Side-chain changes in a minibinder against a Thermo-DBP-RP2-like domain

The surface this binder covers is mostly helical, with arginines and lysines set among alanines and a few larger hydrophobic side chains. It belongs to a Thermo-DBP-RP2-like C-terminal domain-containing protein from Nitrososphaerota. All structures and binding effects described here are predicted by computer, and none has been measured.

The target sequence is: MEARNEISTGLVIAGAYADKLRRTLFAQLSPKIKSKEISAAAVARASRDLNMLLYNILVERLAVKKGDVVRIRIGYTLEDGEIKWDYDSLNIEVYRRVGEEEVEKILKETLMKAEEVIERKLRVEEVGKTPIGDLVYSVKLGDAEVGLLQVTSLDDEILVRGALTSPEPVIIEKAKLKLEGRESIEVIEDKLRELSELGRRVGREEAEETLKKLLELVS

The starting minibinder, 89 residues long, is: SDEEELVEEGVEVVKYFVEELREVMDEYDEEDLEETLFEGYVYVALLFGLDVGVDVDTMDLDGVDKEEVFEIMDEELPEVKKQVDEYLQ

The two are predicted to dock like this:
Amino acid sequence: MEARNEISTGLVIAGAYADKLRRTLFAQLSPKIKSKEISAAAVARASRDLNMLLYNILVERLAVKKGDVVRIRIGYTLEDGEIKWDYDSLNIEVYRRVGEEEVEKILKETLMKAEEVIERKLRVEEVGKTPIGDLVYSVKLGDAEVGLLQVTSLDDEILVRGALTSPEPVIIEKAKLKLEGRESIEVIEDKLRELSELGRRVGREEAEETLKKLLELVS
Amino acid sequence: SDEEELVEEGVEVVKYFVEELREVMDEYDEEDLEETLFEGYVYVALLFGLDVGVDVDTMDLDGVDKEEVFEIMDEELPEVKKQVDEYLQ
């Protein structure tokens, strides 16, 4: 008589994967151990064998950390009082944890400028020039860069192109602003909403890619 | 005999648990070994029909008293305990 079964850890902290599998397997097979259809030793051996294989995959090959999350599923059959793992059915999901130092750093930086972020106070900073001499300005919300604007100077006007991701992801292909005796940075800061409205709305990823490309031109 | 077979099986369960610890941990300490033995002895107790307060539907050990389980091994299953101690030497 052949029985097909499946075992799953569910989502578990990766450091506990072996314990979870062992406990789940024993719980699932407890009635058959009691009826002597399979020995407890055979179940323990099968658990050890599977968990050795999983250690190689998770820790030695995938470098899963103890604080990560995994879900493991595998089928098996019972044959002549032994567990036969169906290795072709083995399914592993891995979810990597963002490091605590990184999270703490971003949290602290963001909270230091919480009111700017909440009030959507955008700041403009000059960050360099392109090879043809156009100025490039960074637009910031707190410590996050949410735009890059390339500016070509004319007498009383500037031509602005680039991208913003805040308040909405846009690409600015050609916007003309009059200086009226003011510095370019002052006019840009004053007119950020207008620039956003003039831009072509795009997906966030496209706007971010445009920022990346413009940054690569800056020296 | 039936009792001798259960002792042998119980010892094998604990040996496999210890082998698993040794294979899946590059470094382990006395606390790790103690926890592994505790878990193995819970399963041995169940094999012998001794009540240690574990929920067999989940095998969740959180409510199980470790010191009581070790005491059961010493008092009720000394031959299992003896053979495991010999294996660990």

Every mutation is in the binder, and each mutant is built on, and compared with, the best design so far.

The first mutation is p.Phe17Trp, in helix 1, where the phenylalanine lies against target Arg22, Phe26 and Ala44. It is predicted to be damaging. The mutant cannot be placed reliably on the target, so its contacts are unknown, but the larger ring may not fit.

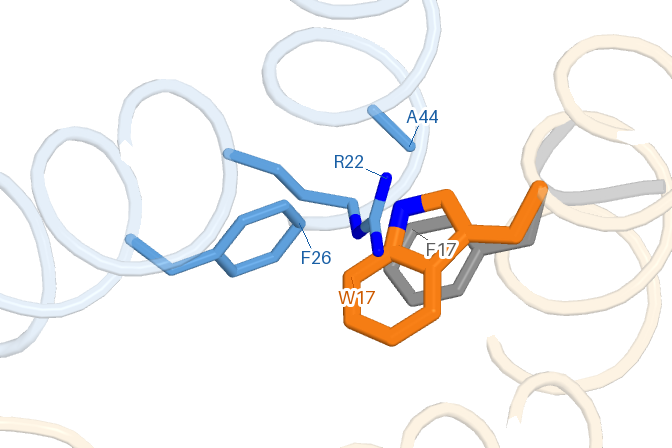
Mutation p.Phe17Trp, with the old side chain gray, the new one orange, and target Arg22, Phe26 and Ala44 blue. Dashes in these pictures mark polar contacts in a single prediction; the text follows the consensus of the predictions, so the two can differ.

Earlier in helix 1, p.Glu9Gln alters a glutamate that touches target Ser39 and Ala40 and hydrogen-bonds to the backbone of Ala40 and Ala41. This too is predicted to be damaging, and no dependable complex emerges. Backbone NH groups at the start of a helix often favor a negative partner, which may explain why the neutral amide falls short.

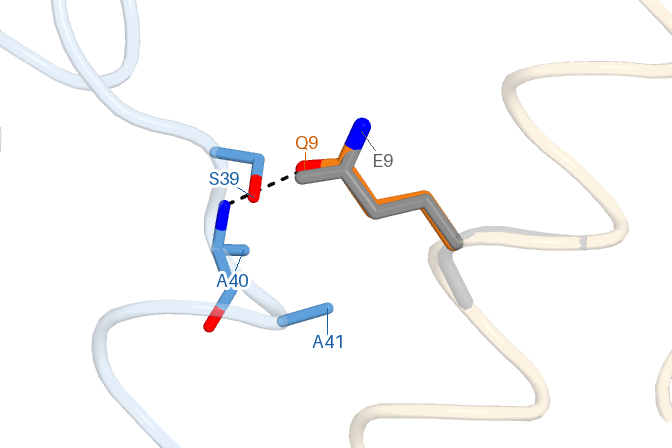
Mutation p.Glu9Gln beside target Ser39, Ala40 and Ala41.

The loop mutation p.Asp57Asn neutralizes a residue that only grazes target Ala27. It is predicted to be tolerated but is not kept. Asparagine stays just as peripheral, and lost contacts from binder Glu9 and Glu12 to target alanines seem to cost little.

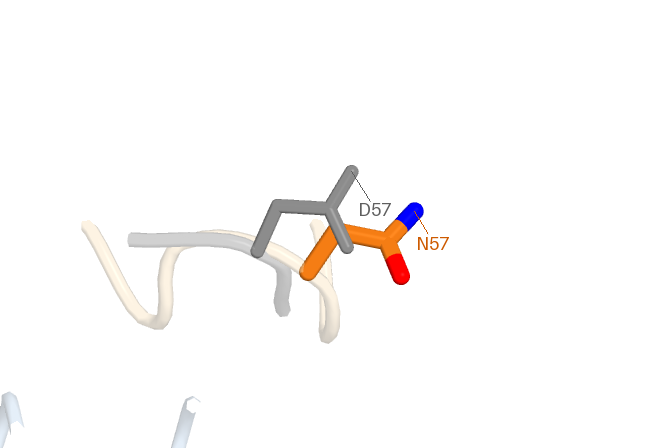
Mutation p.Asp57Asn, with no target residue near enough to draw.

In helix 1, p.Glu23Tyr replaces a glutamate resting on target Met52. The change is predicted to be advantageous and is carried forward. Tyrosine touches both Met52 and Tyr55 of the target, and its ring probably suits this hydrophobic patch better than a carboxylate, although binder Glu9, Glu12 and Glu20 each lose a contact.

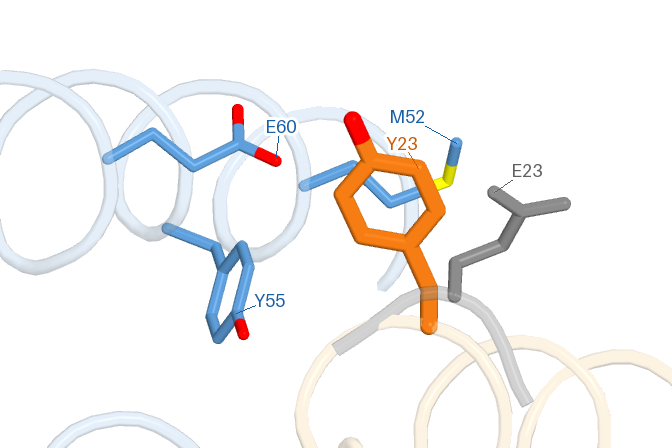
Mutation p.Glu23Tyr with target Met52, Tyr55 and Glu60.

With p.Asp57Glu, the loop aspartate that skims target Ala27 grows by one carbon. The mutation is predicted to be tolerated and is left behind. The extra reach finds no new partner.

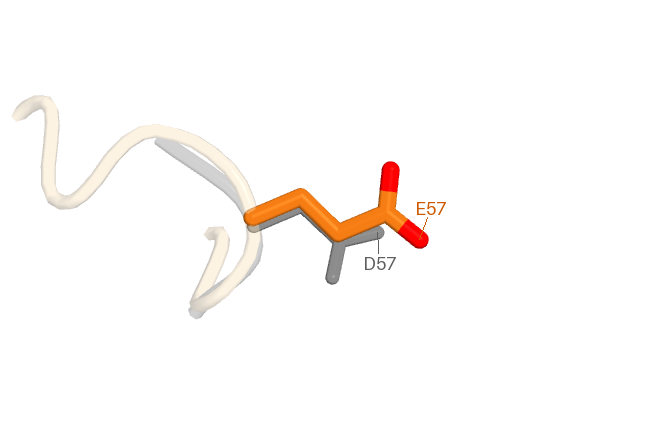
Mutation p.Asp57Glu, with no target residue within drawing range.

Next, p.Tyr16Asp changes a helix 1 tyrosine that lies across target Ala41, Ala44, Arg45 and Arg48 and hydrogen-bonds to Arg45. It is predicted to be severely damaging, leaving the binder's placement uncertain. Even near two arginines, a short acid apparently cannot replace the ring's broad packing.

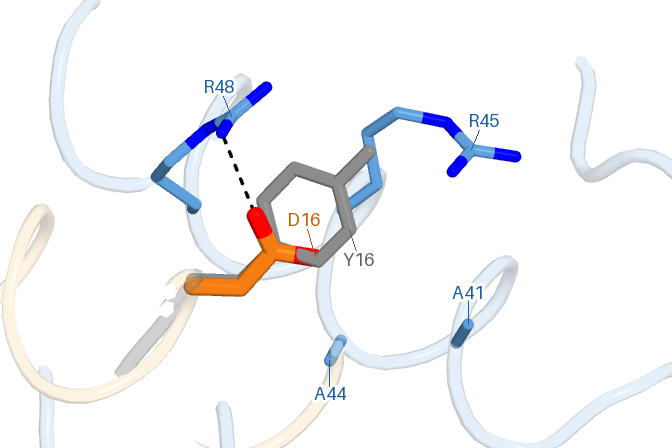
Mutation p.Tyr16Asp among target Ala41, Ala44, Arg45 and Arg48.

One mutant combines two loop mutations, p.Asp26Pro and p.Val56Glu. The aspartate hydrogen-bonds to target Tyr55, while the valine only brushes target Ala27 and Ser30. The pair is predicted to be strongly advantageous, and both join the best design so far. Pro26 gives up the hydrogen bond, but Glu56 gains one to target Ser30, along with a salt bridge to target Lys34. Binder Glu27 also pairs with target Lys66, and binder Glu20 regains a bond to the backbone of target Arg48. The new charge pairs may help, as may a loop stiffened by proline, but neither mutation can be credited alone.

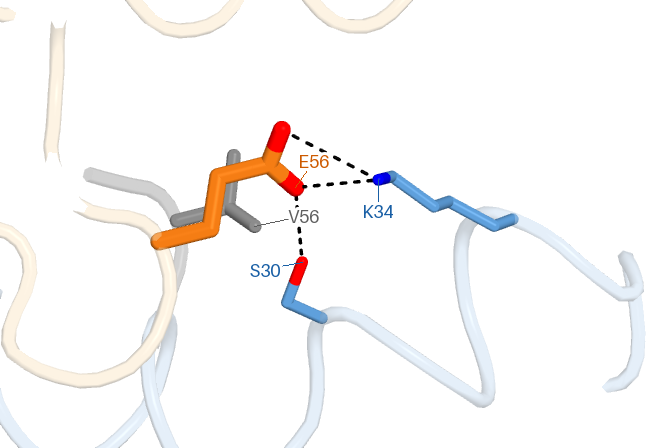
Mutation p.Val56Glu with target Ser30 and Lys34.

The mutation p.Met59Gln puts an amide in place of a loop methionine lying on target Arg23, Phe26 and Ala27. It is predicted to be tolerated, and methionine stays. Glutamine touches target Ala27 and hydrogen-bonds to target Ser30, while binder Glu56 loses its own bond to that serine, so gains and losses may cancel.

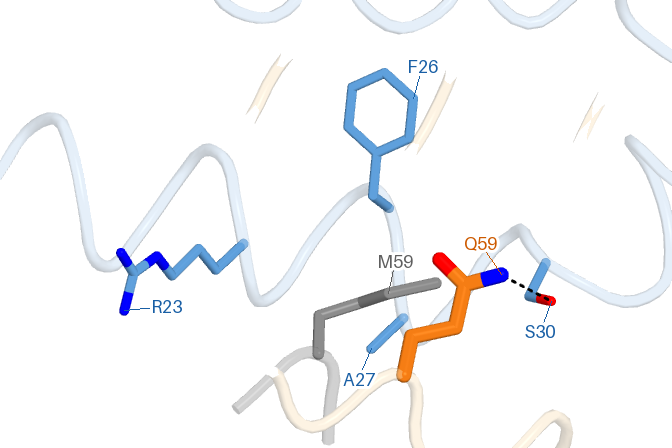
Mutation p.Met59Gln near target Arg23, Phe26, Ala27 and Ser30.

Back in helix 1, p.Glu20Arg reverses a charge. The glutamate forms a salt bridge with target Arg22 and hydrogen-bonds to target Ser47, Asn51 and the backbone of Arg48. The reversal is predicted to be severely damaging. No reliable complex results, plausibly because a long cation between two target arginines is both repelled and unable to accept those bonds.

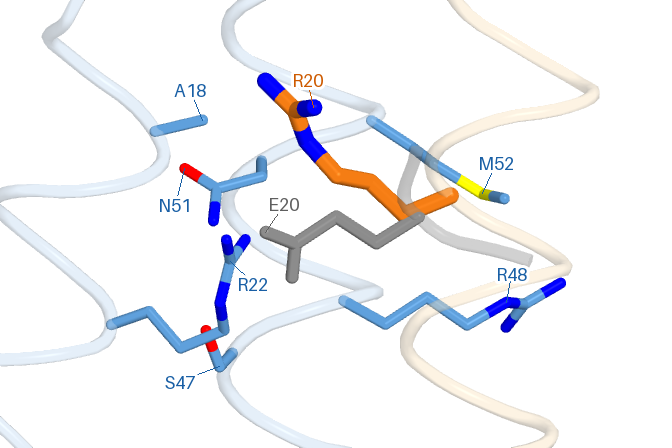
Mutation p.Glu20Arg amid target Arg22, Ser47, Arg48 and Asn51.

With p.Glu27Asp, the loop glutamate paired with target Lys66 is shortened. This is predicted to be tolerated but is not adopted. Aspartate makes no lasting contact with the target, suggesting that this salt bridge contributes little.

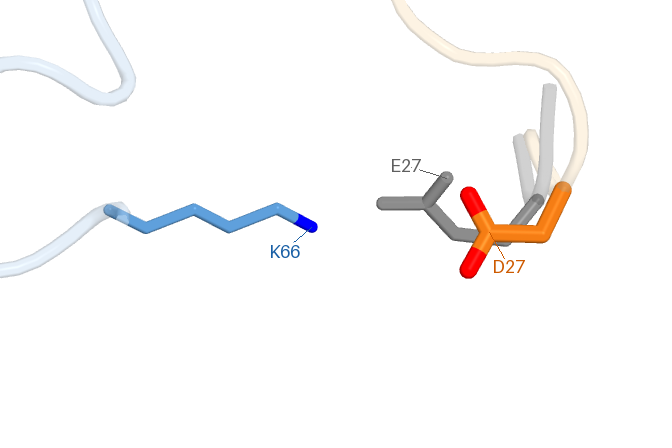
Mutation p.Glu27Asp and target Lys66.

A double mutant in helix 1 carries p.Glu20Gly and p.Val24Ala. The glutamate bonds to target Arg22, Ser47, Arg48 and Asn51, and the valine sits against target Asn51 and Tyr55. Together the mutations are predicted to be severely damaging, with no trustworthy bound arrangement. Lost polar bonds, reduced packing and glycine's tendency to loosen helices could all contribute, and this mutant cannot separate them.

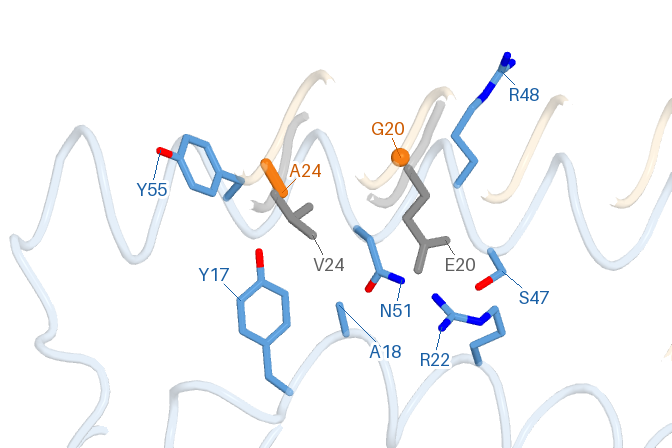
Mutations p.Glu20Gly and p.Val24Ala with target Arg22, Ser47, Arg48, Asn51 and Tyr55.

The single mutation p.Glu20Tyr puts a ring in place of that same partner of target Arg22. It is also predicted to be severely damaging. Tyrosine hydrogen-bonds to target Tyr17 and touches target Ala18, Asn51 and Met52, but the original polar bonds vanish, and binder Val24, Glu27 and Glu39 lose contacts. The new packing apparently cannot make up for the carboxylate.

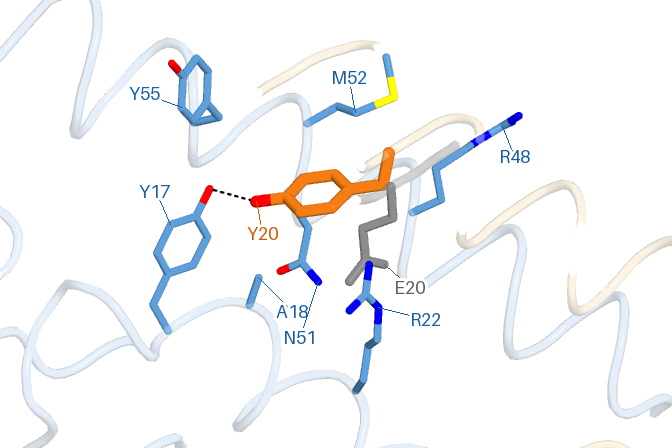
Mutation p.Glu20Tyr with target Tyr17, Ala18, Arg22, Asn51 and Met52.

In p.Met59Glu, an acid replaces the methionine that covers target Arg23, Phe26 and Ala27. The swap is predicted to be tolerated, leaving the best design so far unchanged. Glutamate instead forms a salt bridge with target Lys20 and a hydrogen bond with target Thr24, while binder Glu56 loses its bond to target Ser30. This loop position seems to have several comparable options.

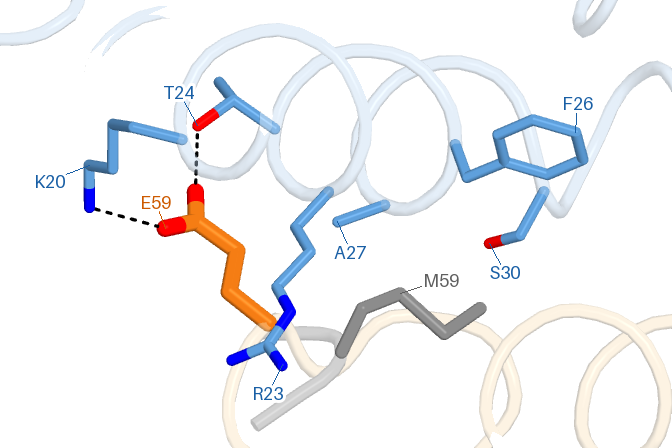
Mutation p.Met59Glu near target Lys20, Arg23, Thr24, Phe26 and Ala27.

The mutation p.Glu19Gln neutralizes a helix 1 glutamate that forms a salt bridge with target Arg48. It is predicted to be tolerated, though not retained. Glutamine lies against the same arginine and hydrogen-bonds to it, which probably compensates.

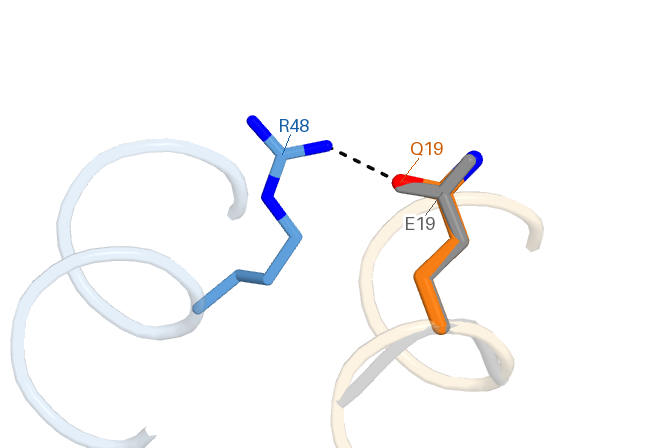
Mutation p.Glu19Gln beside target Arg48.

At the same position, p.Glu19Ile gives target Arg48 a hydrocarbon neighbor in place of the acid. This is predicted to be damaging. Isoleucine still touches the arginine but cannot hydrogen-bond to it. Taken with the glutamine mutant, this suggests that a polar partner matters here more than charge.

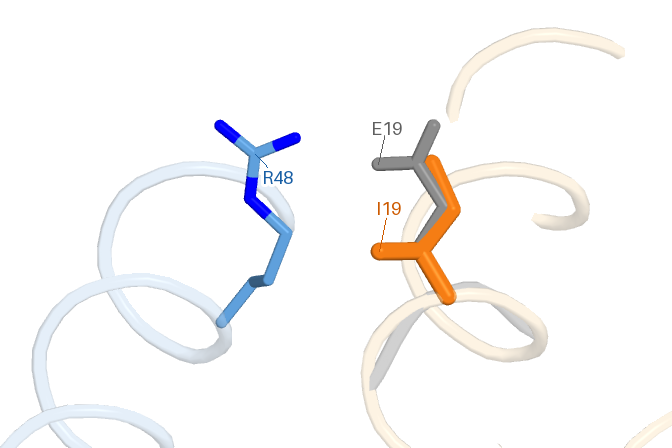
Mutation p.Glu19Ile beside target Arg48.

In helix 4, p.Lys81Arg exchanges a lysine that has no persistent target contact. The mutation is predicted to be tolerated and is not kept. Arginine preserves the charge and likewise stays out of the interface.

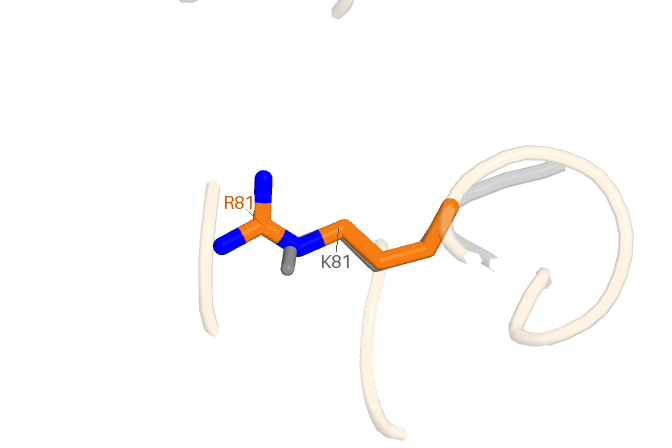
Mutation p.Lys81Arg, with no target residue close enough to show.

With p.Glu20Ser, a small polar residue replaces the glutamate bonded to target Arg22, Ser47, Arg48 and Asn51. The change is predicted to be severely damaging. Serine merely touches target Arg48, and probably lacks both the reach and the charge to rebuild the network.

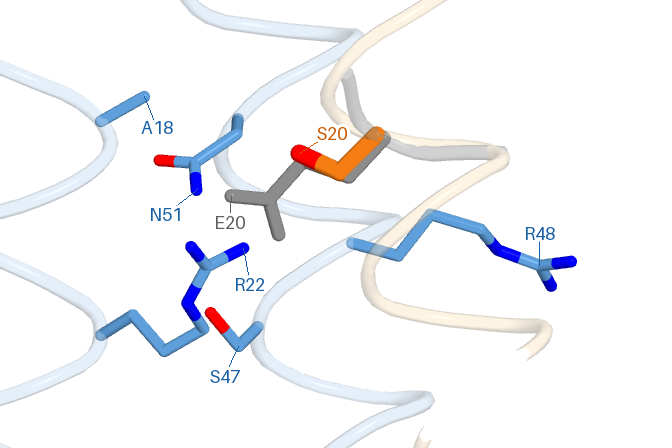
Mutation p.Glu20Ser with target Ala18, Arg22, Ser47, Arg48 and Asn51.

The mutation p.Phe17Leu puts an aliphatic side chain where phenylalanine meets target Arg22, Phe26 and Ala44. It is predicted to be advantageous and is kept. Leucine retains target Arg22 and Ala44 but loses Phe26, and binder Val13 loses contact with target Ala44. The contacts alone do not explain the gain, though the tryptophan result also fits a site with limited room.

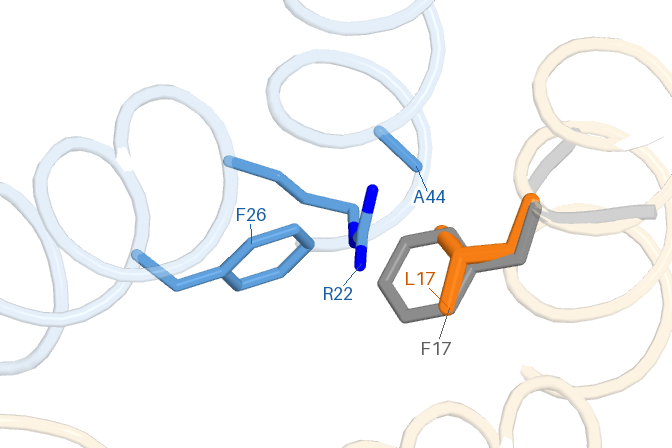
Mutation p.Phe17Leu with target Arg22, Phe26 and Ala44.

The best design overall carries p.Phe17Leu, p.Glu23Tyr, p.Asp26Pro and p.Val56Glu. Together they are predicted to be strongly advantageous over the start, and the interface is modelled with confidence.

Its sequence is: SDEEELVEEGVEVVKYLVEELRYVMPEYDEEDLEETLFEGYVYVALLFGLDVGVDEDTMDLDGVDKEEVFEIMDEELPEVKKQVDEYLQ

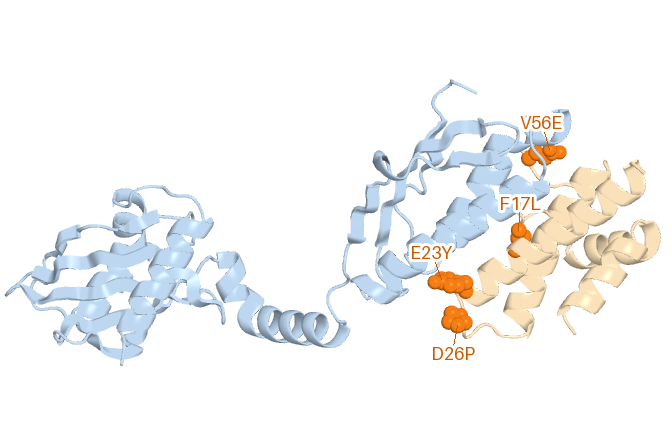
The whole final complex, with the target pale blue, the binder pale orange, and side chains that differ from the start as orange spheres.

Against this target, the predictions favor an interface carried by binder helix 1. They favor Glu20 in the polar site beside target Arg22, Tyr16 for broad packing, and Glu9 against the backbone of target Ala40 and Ala41. On the binder, position 17 does best with leucine, position 23 with tyrosine facing target Met52 and Tyr55, and position 19 with a hydrogen-bonding partner for target Arg48. In the binder's loops, Pro26 and Glu56 are favored as a pair, while positions 27, 57 and 59 accept the substitutions tried. Binder Glu39 pairs with target Arg22 and Arg23, and binder Tyr43 rests on target Phe26, but their importance is untested. The predictions argue against replacing binder Glu20, trading Tyr16 for a short acid, neutralizing Glu9, enlarging position 17 or making position 19 hydrophobic.